The binder covers a mostly helical patch on a YCII-related domain-containing protein from Microbacteriaceae. A proline, alanines and leucines give this surface a nonpolar middle, with acidic side chains and arginines around it. All structures and effects on binding described here are computed, and none has been measured.

Target sequence: MAEIFTVEYSYPTDTTLQDEHRPAHLAYLRERLEQGELLVSGPRGEHEAPGGLLIYKVEDRASIDNIVDNDPFVVNNVVVHKRVHNWRPIVGPASSAFAD

Starting binder, a 93-residue minibinder: SKEKEKEITRLSKEVVKKAKKKGEEAKSSYDIVYDLFKKLGPEEAVKKSLSKAEEEFKKGNPLEAFFYYNALWFIGKLSDEEIIKAAKRILSR

The predicted pose of the binder on its target:
Amino acid sequence: MAEIFTVEYSYPTDTTLQDEHRPAHLAYLRERLEQGELLVSGPRGEHEAPGGLLIYKVEDRASIDNIVDNDPFVVNNVVVHKRVHNWRPIVGPASSAFAD
Amino acid sequence: SKEKEKEITRLSKEVVKKAKKKGEEAKSSYDIVYDLFKKLGPEEAVKKSLSKAEEEFKKGNPLEAFFYYNALWFIGKLSDEEIIKAAKRILSR
């Protein structure tokens, strides 16, 4: 059974490295969308500490660790801190969007 | 596809490298595109984003222009062929 994983990235306030690698990162994410693995992605709001939230549906921890380890933002040290959690979206009108 | 992802990634790296050699700093247009979609809806946001891309290209900011195209491509509003064409146009200068 596929599982839902949240991936949280933190970025530096200096966006130079992030801007350099963003096109490669977006191409990587686009492929994850086409493969049915990435469900939603977005940056934190502009008044928050810089970062992003990505939500994946994949088979297991090994699968998400491999996806994260190969993300151009991780490979090129744009991500300064990351957290990966199995997440269970149980309550709310949006929860069914993740159940498929 | 993987082949198109690789081509787009390769061209994107070339655009960034060329812009750095010319001293153009990398800037992000992604937040602007996102805000346009929220405020205007998809049809008008695409038109405005393309207009902003062309504006930046004419100002001599090809990296900024490319970032508009890249954002549109990422959200499915520019085809693989269209972003490849845009990147090649930028690189030909």
């Amino acid at each position: 059974m596929a599982e839902i994983f949240t991936v949280e990235y933190s970025y530096p306030t200096d966006t130079t490295l992030q801007d350099e690698h963003r096109p490669a990162h977006l191409a990587y994410l686009r492929e994850r969308l086409e493969q049915g693995e990435l469900l939603v992605s977005g940056p934190r709001g502009e008044h928050e500490a810089p970062g992003g939230l990505l939500i994946y549906k994949v088979e297991d921890r090994a699968s998400i660790d491999n996806i994260v380890d190969n993300d151009p933002f991780v490979v090129n040290n744009v991500v300064v801190h990351k957290r990966v959690h199995n997440w269970r979206p149980i309550v709310g009108p949006a929860s069914s969007a993740f159940a498929d | 596809s993987k082949e198109k992802e690789k081509e787009i990634t390769r061209l994107s790296k070339e655009v960034v490298k060329k812009a750095k050699k010319k001293g153009e700093e990398a800037k992000s247009s992604y937040d602007i595109v996102y805000d346009l979609f929220k405020k205007l809806g998809p049809e008008e946001a695409v038109k405005k984003s393309l207009s902003k891309a062309e504006e930046e290209f004419k100002k001599g900011n090809p990296l900024e222009a490319f970032f508009y195209y890249n954002a549109l491509w990422f959200i499915g509003k520019l085809s693989d062929e269209e972003i490849i064409k845009a990147a090649k146009r930028i690189l030909s200068r």

Mutations always refer to the binder. Does the design carrying S1R, E5P, S12Q and F67I show enhanced affinity over the starting binder?

Result: No, predicted affinity is greatly diminished. Originally, binder S1 and E5 hydrogen-bond to target E34 and the Y28 backbone, respectively, while binder S12 and F67 rest against target P23. The mutant has no reliable bound position. Proline may disturb helix 1, but the effects of the four mutations cannot be separated.

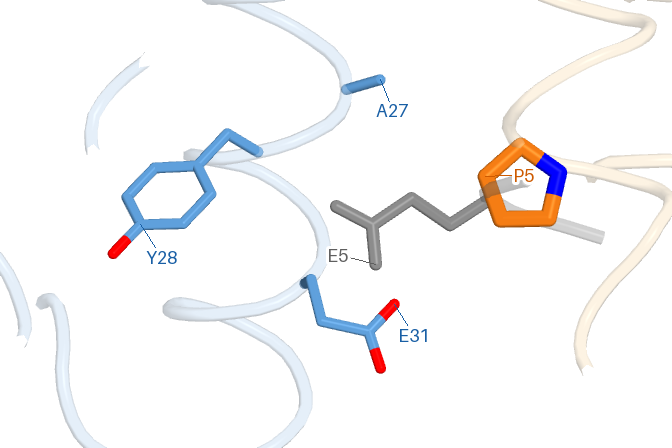
E5P is shown with the old side chain in gray, the new one in orange, and target A27, Y28 and E31 in blue. In every panel, a dashed line is a polar contact in that particular model; the text goes by what most predictions agree on, which may be fewer bonds.

Do E5D, Y30F, F67M and D80R together weaken the interaction with the target?

Result: Yes, the predicted interaction weakens sharply. Binder Y30 originally lies against target R22 and L26, and binder D80 forms a salt bridge with target R30. Reversing that charge could create repulsion, although three other mutations accompany it and the new contacts are uncertain.

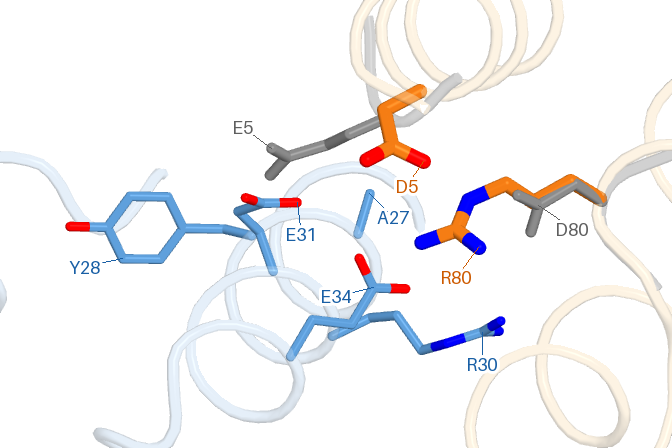
E5D and D80R are overlaid on the earlier pose beside target A27, Y28, R30, E31 and E34.

Does N70H improve binding to the target?

Result: No, it makes predicted binding worse. N70, on binder helix 4, sits against target P23, and with histidine there the binder cannot be placed with confidence. The ring may be too bulky for this spot.

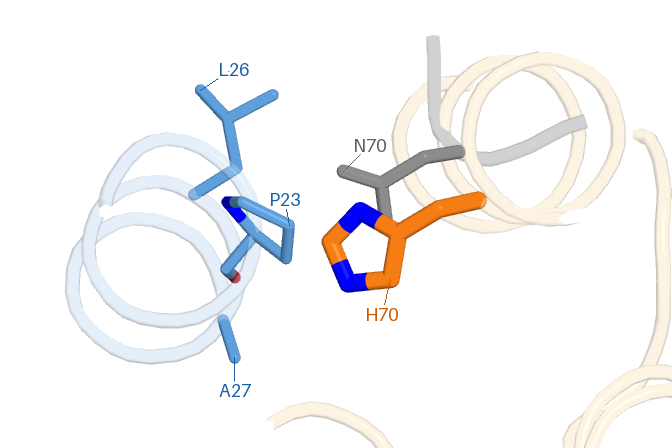
N70H is shown with target P23, L26 and A27.

Is F74H a help, a hindrance or neither for binding?

Result: A major hindrance, by prediction. F74, also on binder helix 4, meets target L26 and L29, whereas the histidine design yields no dependable complex. A smaller, more polar ring is probably a poor partner for these leucines.

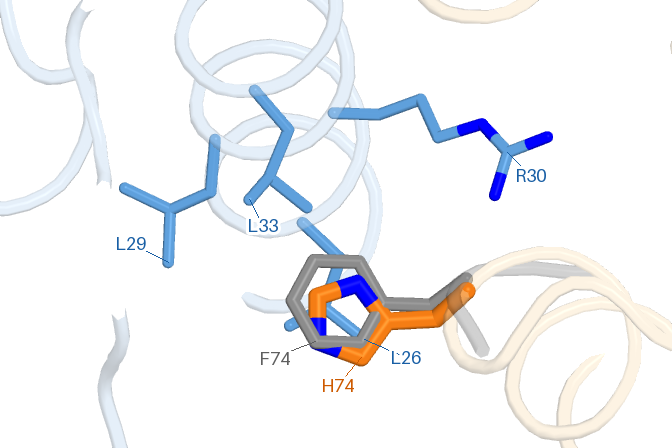
F74H is shown with target L26, L29, R30 and L33.

Does binding rise after F74L?

Result: No, computed binding falls steeply. Leucine keeps the position nonpolar, yet the arrangement against target L26 and L29 is no longer reliably modelled. This suggests that the reach or flat shape of the ring matters along with its hydrophobicity.

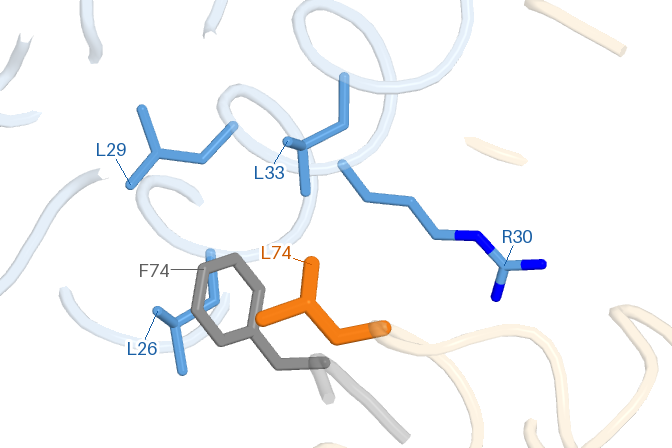
F74L appears beside target L26, L29, R30 and L33.

Is the interaction likely to be reinforced by D80Q?

Result: No, it is predicted to be severely undermined. D80, on binder helix 5, pairs with target R30. Neutral glutamine cannot form that salt bridge, and the binder's placement becomes uncertain, so the negative charge appears to matter.

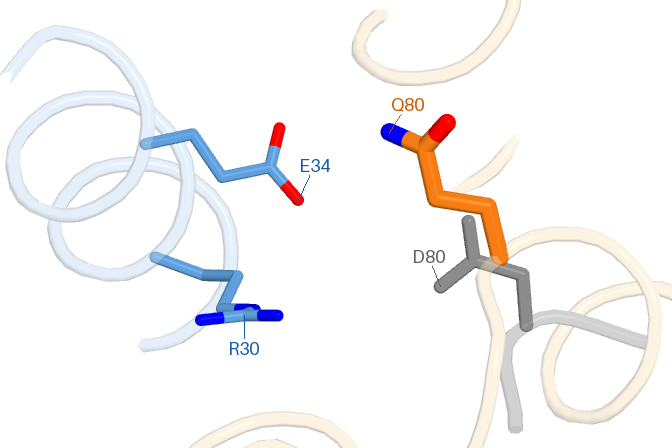
D80Q is shown with target R30 and E34.

Does the D35N design show enhanced affinity over the best design so far?

Result: No, modelled affinity is diminished. D35, on binder helix 2, makes no consistent contact with the target, and the mutant gives no trustworthy bound structure. A negative charge is removed, but the contacts do not explain the loss.

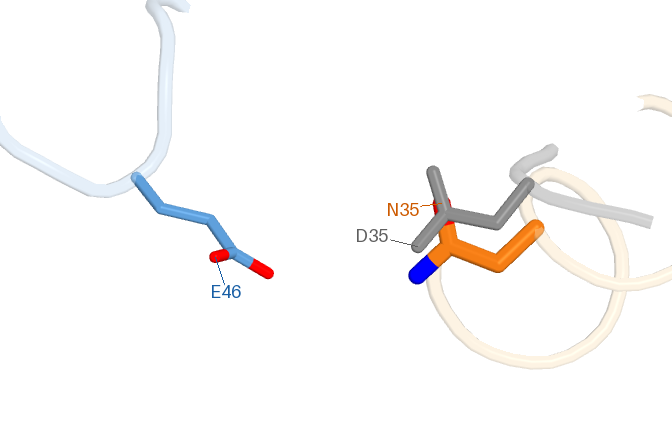
D35N is shown with target E46.

Does S28E weaken the interaction between binder and target?

Result: No, the predicted interaction is essentially unaffected. S28, in a binder loop, hydrogen-bonds to target R22, while glutamate finds no lasting partner. Binder E5 also loses its packing against target E31. Both contacts seem dispensable here, and the mutation is not carried forward.

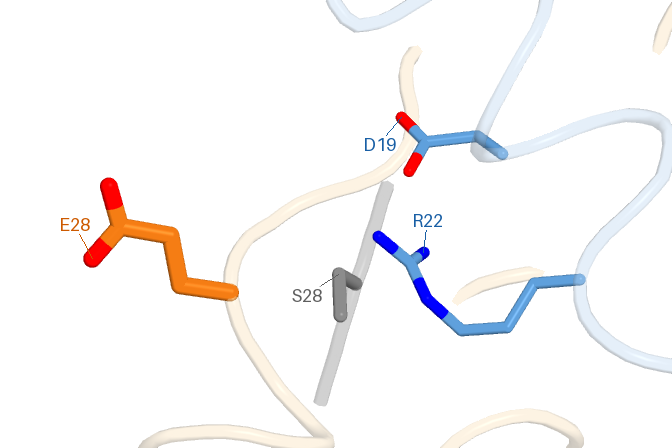
S28E appears beside target D19 and R22.

Does N70D improve binding to the target?

Result: No, it is predicted to be roughly neutral. Aspartate lies against target P23 just as asparagine does. The two are nearly the same shape, which suggests that fit matters more than charge at this position. The binder keeps N70.

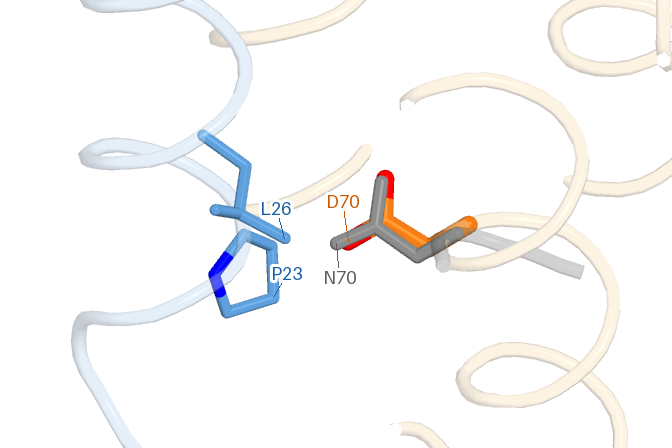
N70D is shown with target P23 and L26.

What is the verdict on F67E: a help, a hindrance or neither?

Result: A large hindrance to predicted binding. F67, on binder helix 4, covers target D19 and P23, and the glutamate design has no convincing docked arrangement. Likely reasons are the loss of the ring against the proline and the arrival of a negative charge near the aspartate.

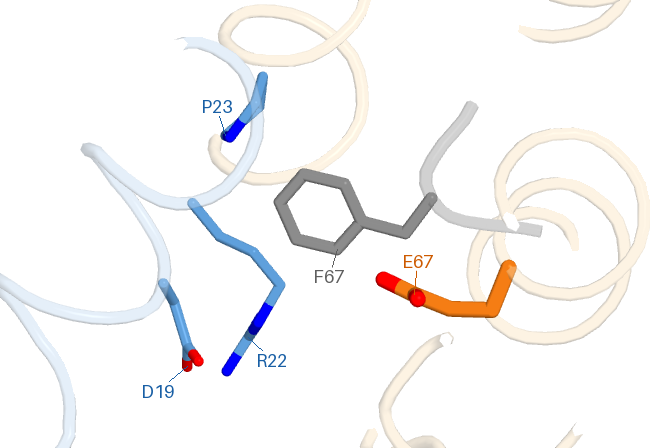
F67E is shown with target D19, R22 and P23.

Is W73Y likely to reinforce the interaction?

Result: No, it is expected to undermine it. W73, on binder helix 4, lies across target A27 and R30 and also makes a backbone hydrogen bond with that arginine. Tyrosine's contacts cannot be established, but its smaller ring may cover this surface less well.

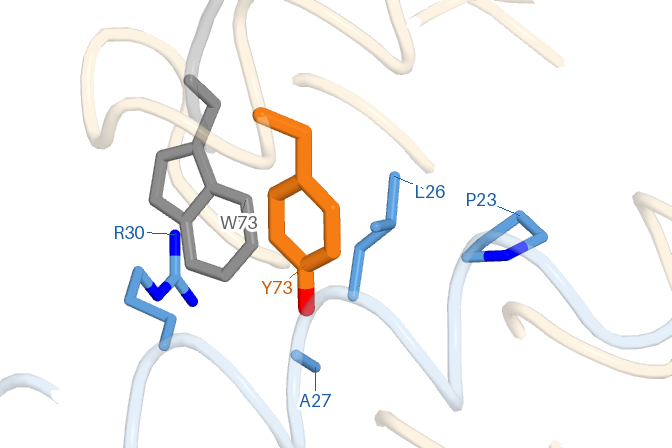
W73Y appears beside target P23, L26, A27 and R30.

Does the design with K2V, K27A, F67L and F74Q show enhanced affinity over the best design so far?

Result: No, computed affinity is much diminished. Binder K2 and K27 only graze target E31 and D19, whereas the two phenylalanines sit on the nonpolar middle of the site. No clear binding mode emerges for the mutant. Losing both rings is a plausible cause, though this design does not isolate it.

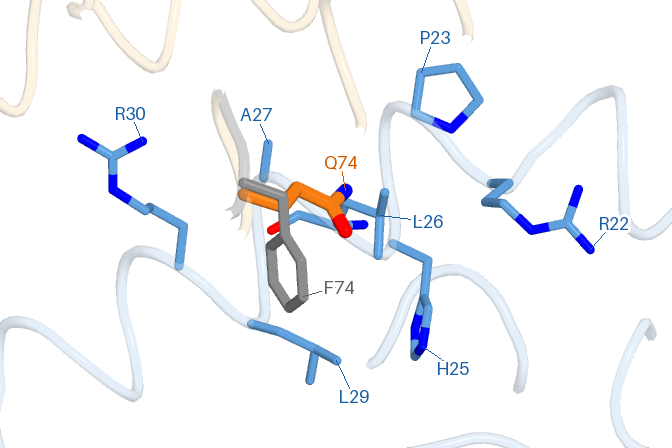
F74Q is overlaid on the earlier pose, with target residues including L26, L29 and R30.

Does E5F weaken the interaction between binder and target?

Result: No, the predicted interaction tightens. E5, on binder helix 1, touches target A27 and E31 and hydrogen-bonds to the target's Y28 backbone, but its charge is close to that of E31. Phenylalanine instead lies against target R30, E31 and E34. Relief of repulsion and packing along these long side chains probably outweigh the lost hydrogen bond. This replaces the starting binder as the best design so far.

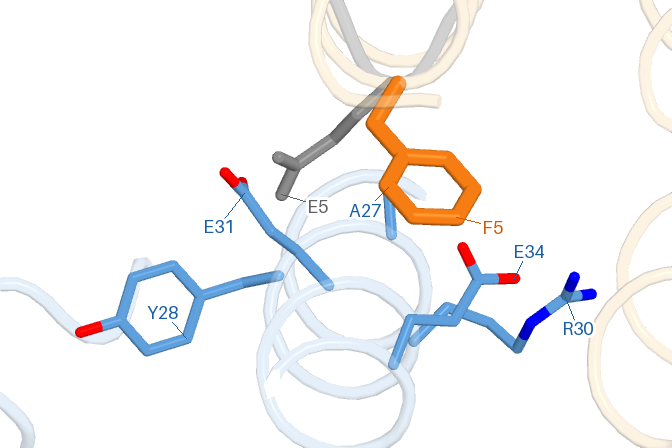
E5F is shown with target A27, Y28, R30, E31 and E34.

Does adding I8K improve binding to the target?

Result: No, it makes predicted binding far worse. I8, on binder helix 1, has no persistent target contact, and the lysine design cannot be positioned reliably. The contacts offer no explanation, although a charge in place of a nonpolar side chain might disturb the binder's own packing.

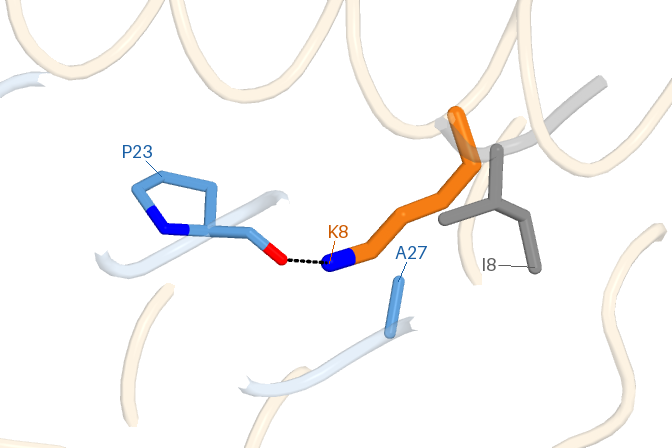
I8K appears with target P23 and A27.

Is F5Y a help, a hindrance or neither for binding?

Result: A help, according to the prediction. Tyrosine keeps the ring contacts with target R30, E31 and E34 and adds a hydrogen bond to E34, so its hydroxyl seems to suit this charged edge. Elsewhere, binder T9 regains contact with target A24, and binder Y30 with target R22 and L26. Y5 is carried forward in the best design so far.

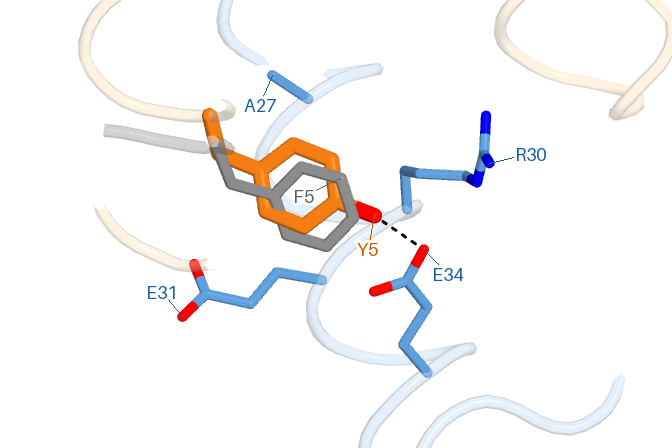
F5Y is shown with target A27, R30, E31 and E34.

Does binding rise when N70H is added to the Y5 design?

Result: No, modelled binding falls. Histidine retains the contact with target P23 and reaches target L26, while binder Y5 gains a hydrogen bond to target R30. These added contacts do not explain the decline, and they show that touching more of the target need not mean a better fit.

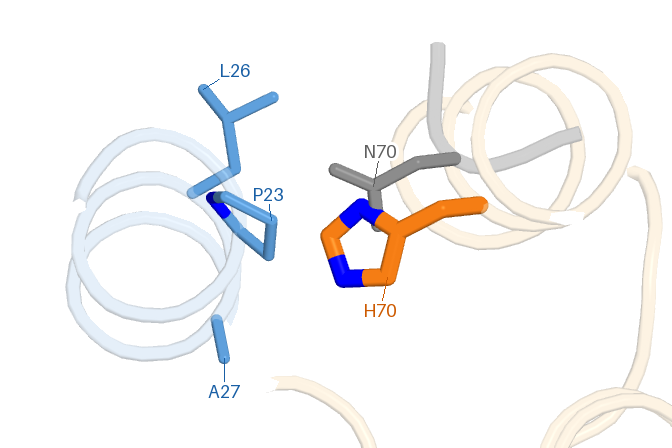
N70H appears beside target P23, L26 and A27.

Is the interaction likely to be reinforced by Y5P, V16R, K27E and F74T together?

Result: No, it is predicted to be badly undermined. The binder loses the Y5 ring beside target R30, E31 and E34, and the F74 ring on target L26, L29 and R30. Binder V16, which touches target E20, becomes much larger, and K27E puts an acid near target D19. Any of these could contribute, and there is no dependable complex to distinguish among them.

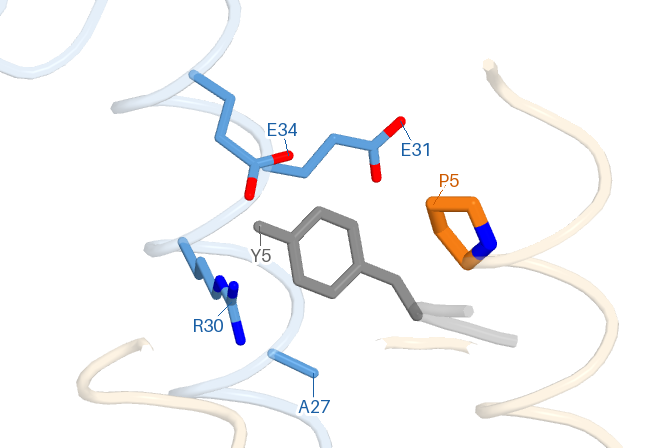
Y5P is shown with target A27, R30, E31 and E34.

Does the design with E25P, S29P, F67Y and F74Y show enhanced affinity over the best design so far?

Result: Yes, predicted affinity is greatly enhanced. Binder Y67 stays against target P23 and now hydrogen-bonds to the backbone of target D19, a residue that phenylalanine simply rests on. Binder Y74 preserves the contacts with target L26, L29 and R30. In addition, binder Y5 gains a hydrogen bond to target R30, and binder V16 reaches target P23.

Binder positions 25, in a loop, and 29, at the start of helix 2, make no regular target contact before or after, though prolines might stiffen that region. No single mutation can take the credit, and all four are carried forward.

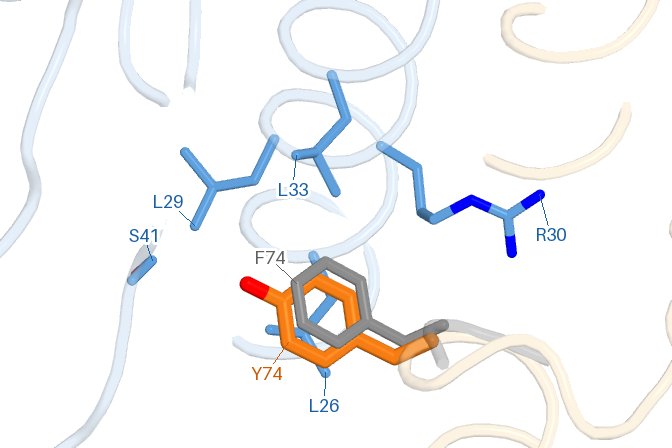
F74Y is shown with target L26, L29, R30, L33 and S41.

With those four mutations in place, does N70H weaken the interaction?

Result: Yes, it weakens the predicted interaction greatly. Histidine still meets target P23, but the binder shifts. Its V16 loses contact with target E20 and P23, and its F66 also leaves that proline. The larger side chain may be accommodated only at the expense of neighboring contacts.

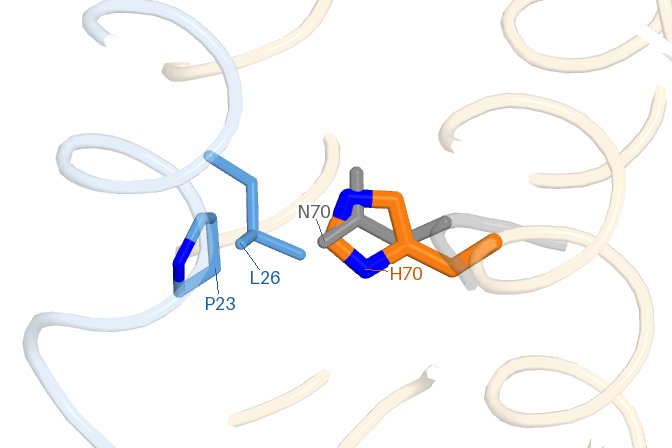
N70H is shown with target P23 and L26.

The best design overall carries E5Y, E25P, S29P, F67Y and F74Y, and is predicted to bind far better than the starting binder, with a confidently modelled interface.

Final sequence: SKEKYKEITRLSKEVVKKAKKKGEPAKSPYDIVYDLFKKLGPEEAVKKSLSKAEEEFKKGNPLEAFYYYNALWYIGKLSDEEIIKAAKRILSR

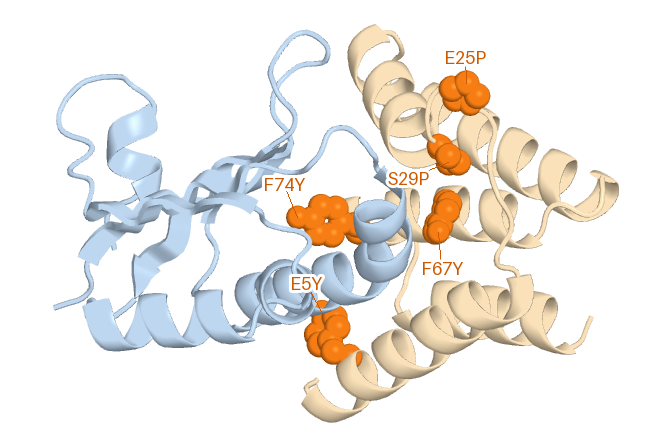
The whole final complex shows the target in pale blue and the binder in pale orange, with side chains that differ from the start as orange spheres.

The predictions favor a binder that lays large aromatic side chains from helix 4 along the target's helical surface. Binder Y67 covers target P23 and bonds to the D19 backbone, binder W73 covers target A27 and R30, and binder Y74 covers target L26, L29 and R30. Phenylalanine or tyrosine suits binder positions 67 and 74, although the tyrosines are assessed only together and alongside two prolines. Between them, position 70 does best with a compact asparagine or aspartate against target P23.

At the charged edge, the predictions favor an aromatic residue at binder position 5, especially tyrosine, which can both pack and hydrogen-bond with target R30 and E34. They also favor aspartate at binder position 80 to pair with target R30. Binder T9, V16, Y30, Y34 and F66 supply the surrounding contacts.

The binder changes that the predictions disfavor are histidine at 70, histidine or leucine at 74, glutamate at 67, tyrosine at 73 and loss of the negative charge at 80. Proline at 5 is suspect, but appears only with other mutations. Positions without regular target contacts also need care, since both I8K and D35N lower predicted binding.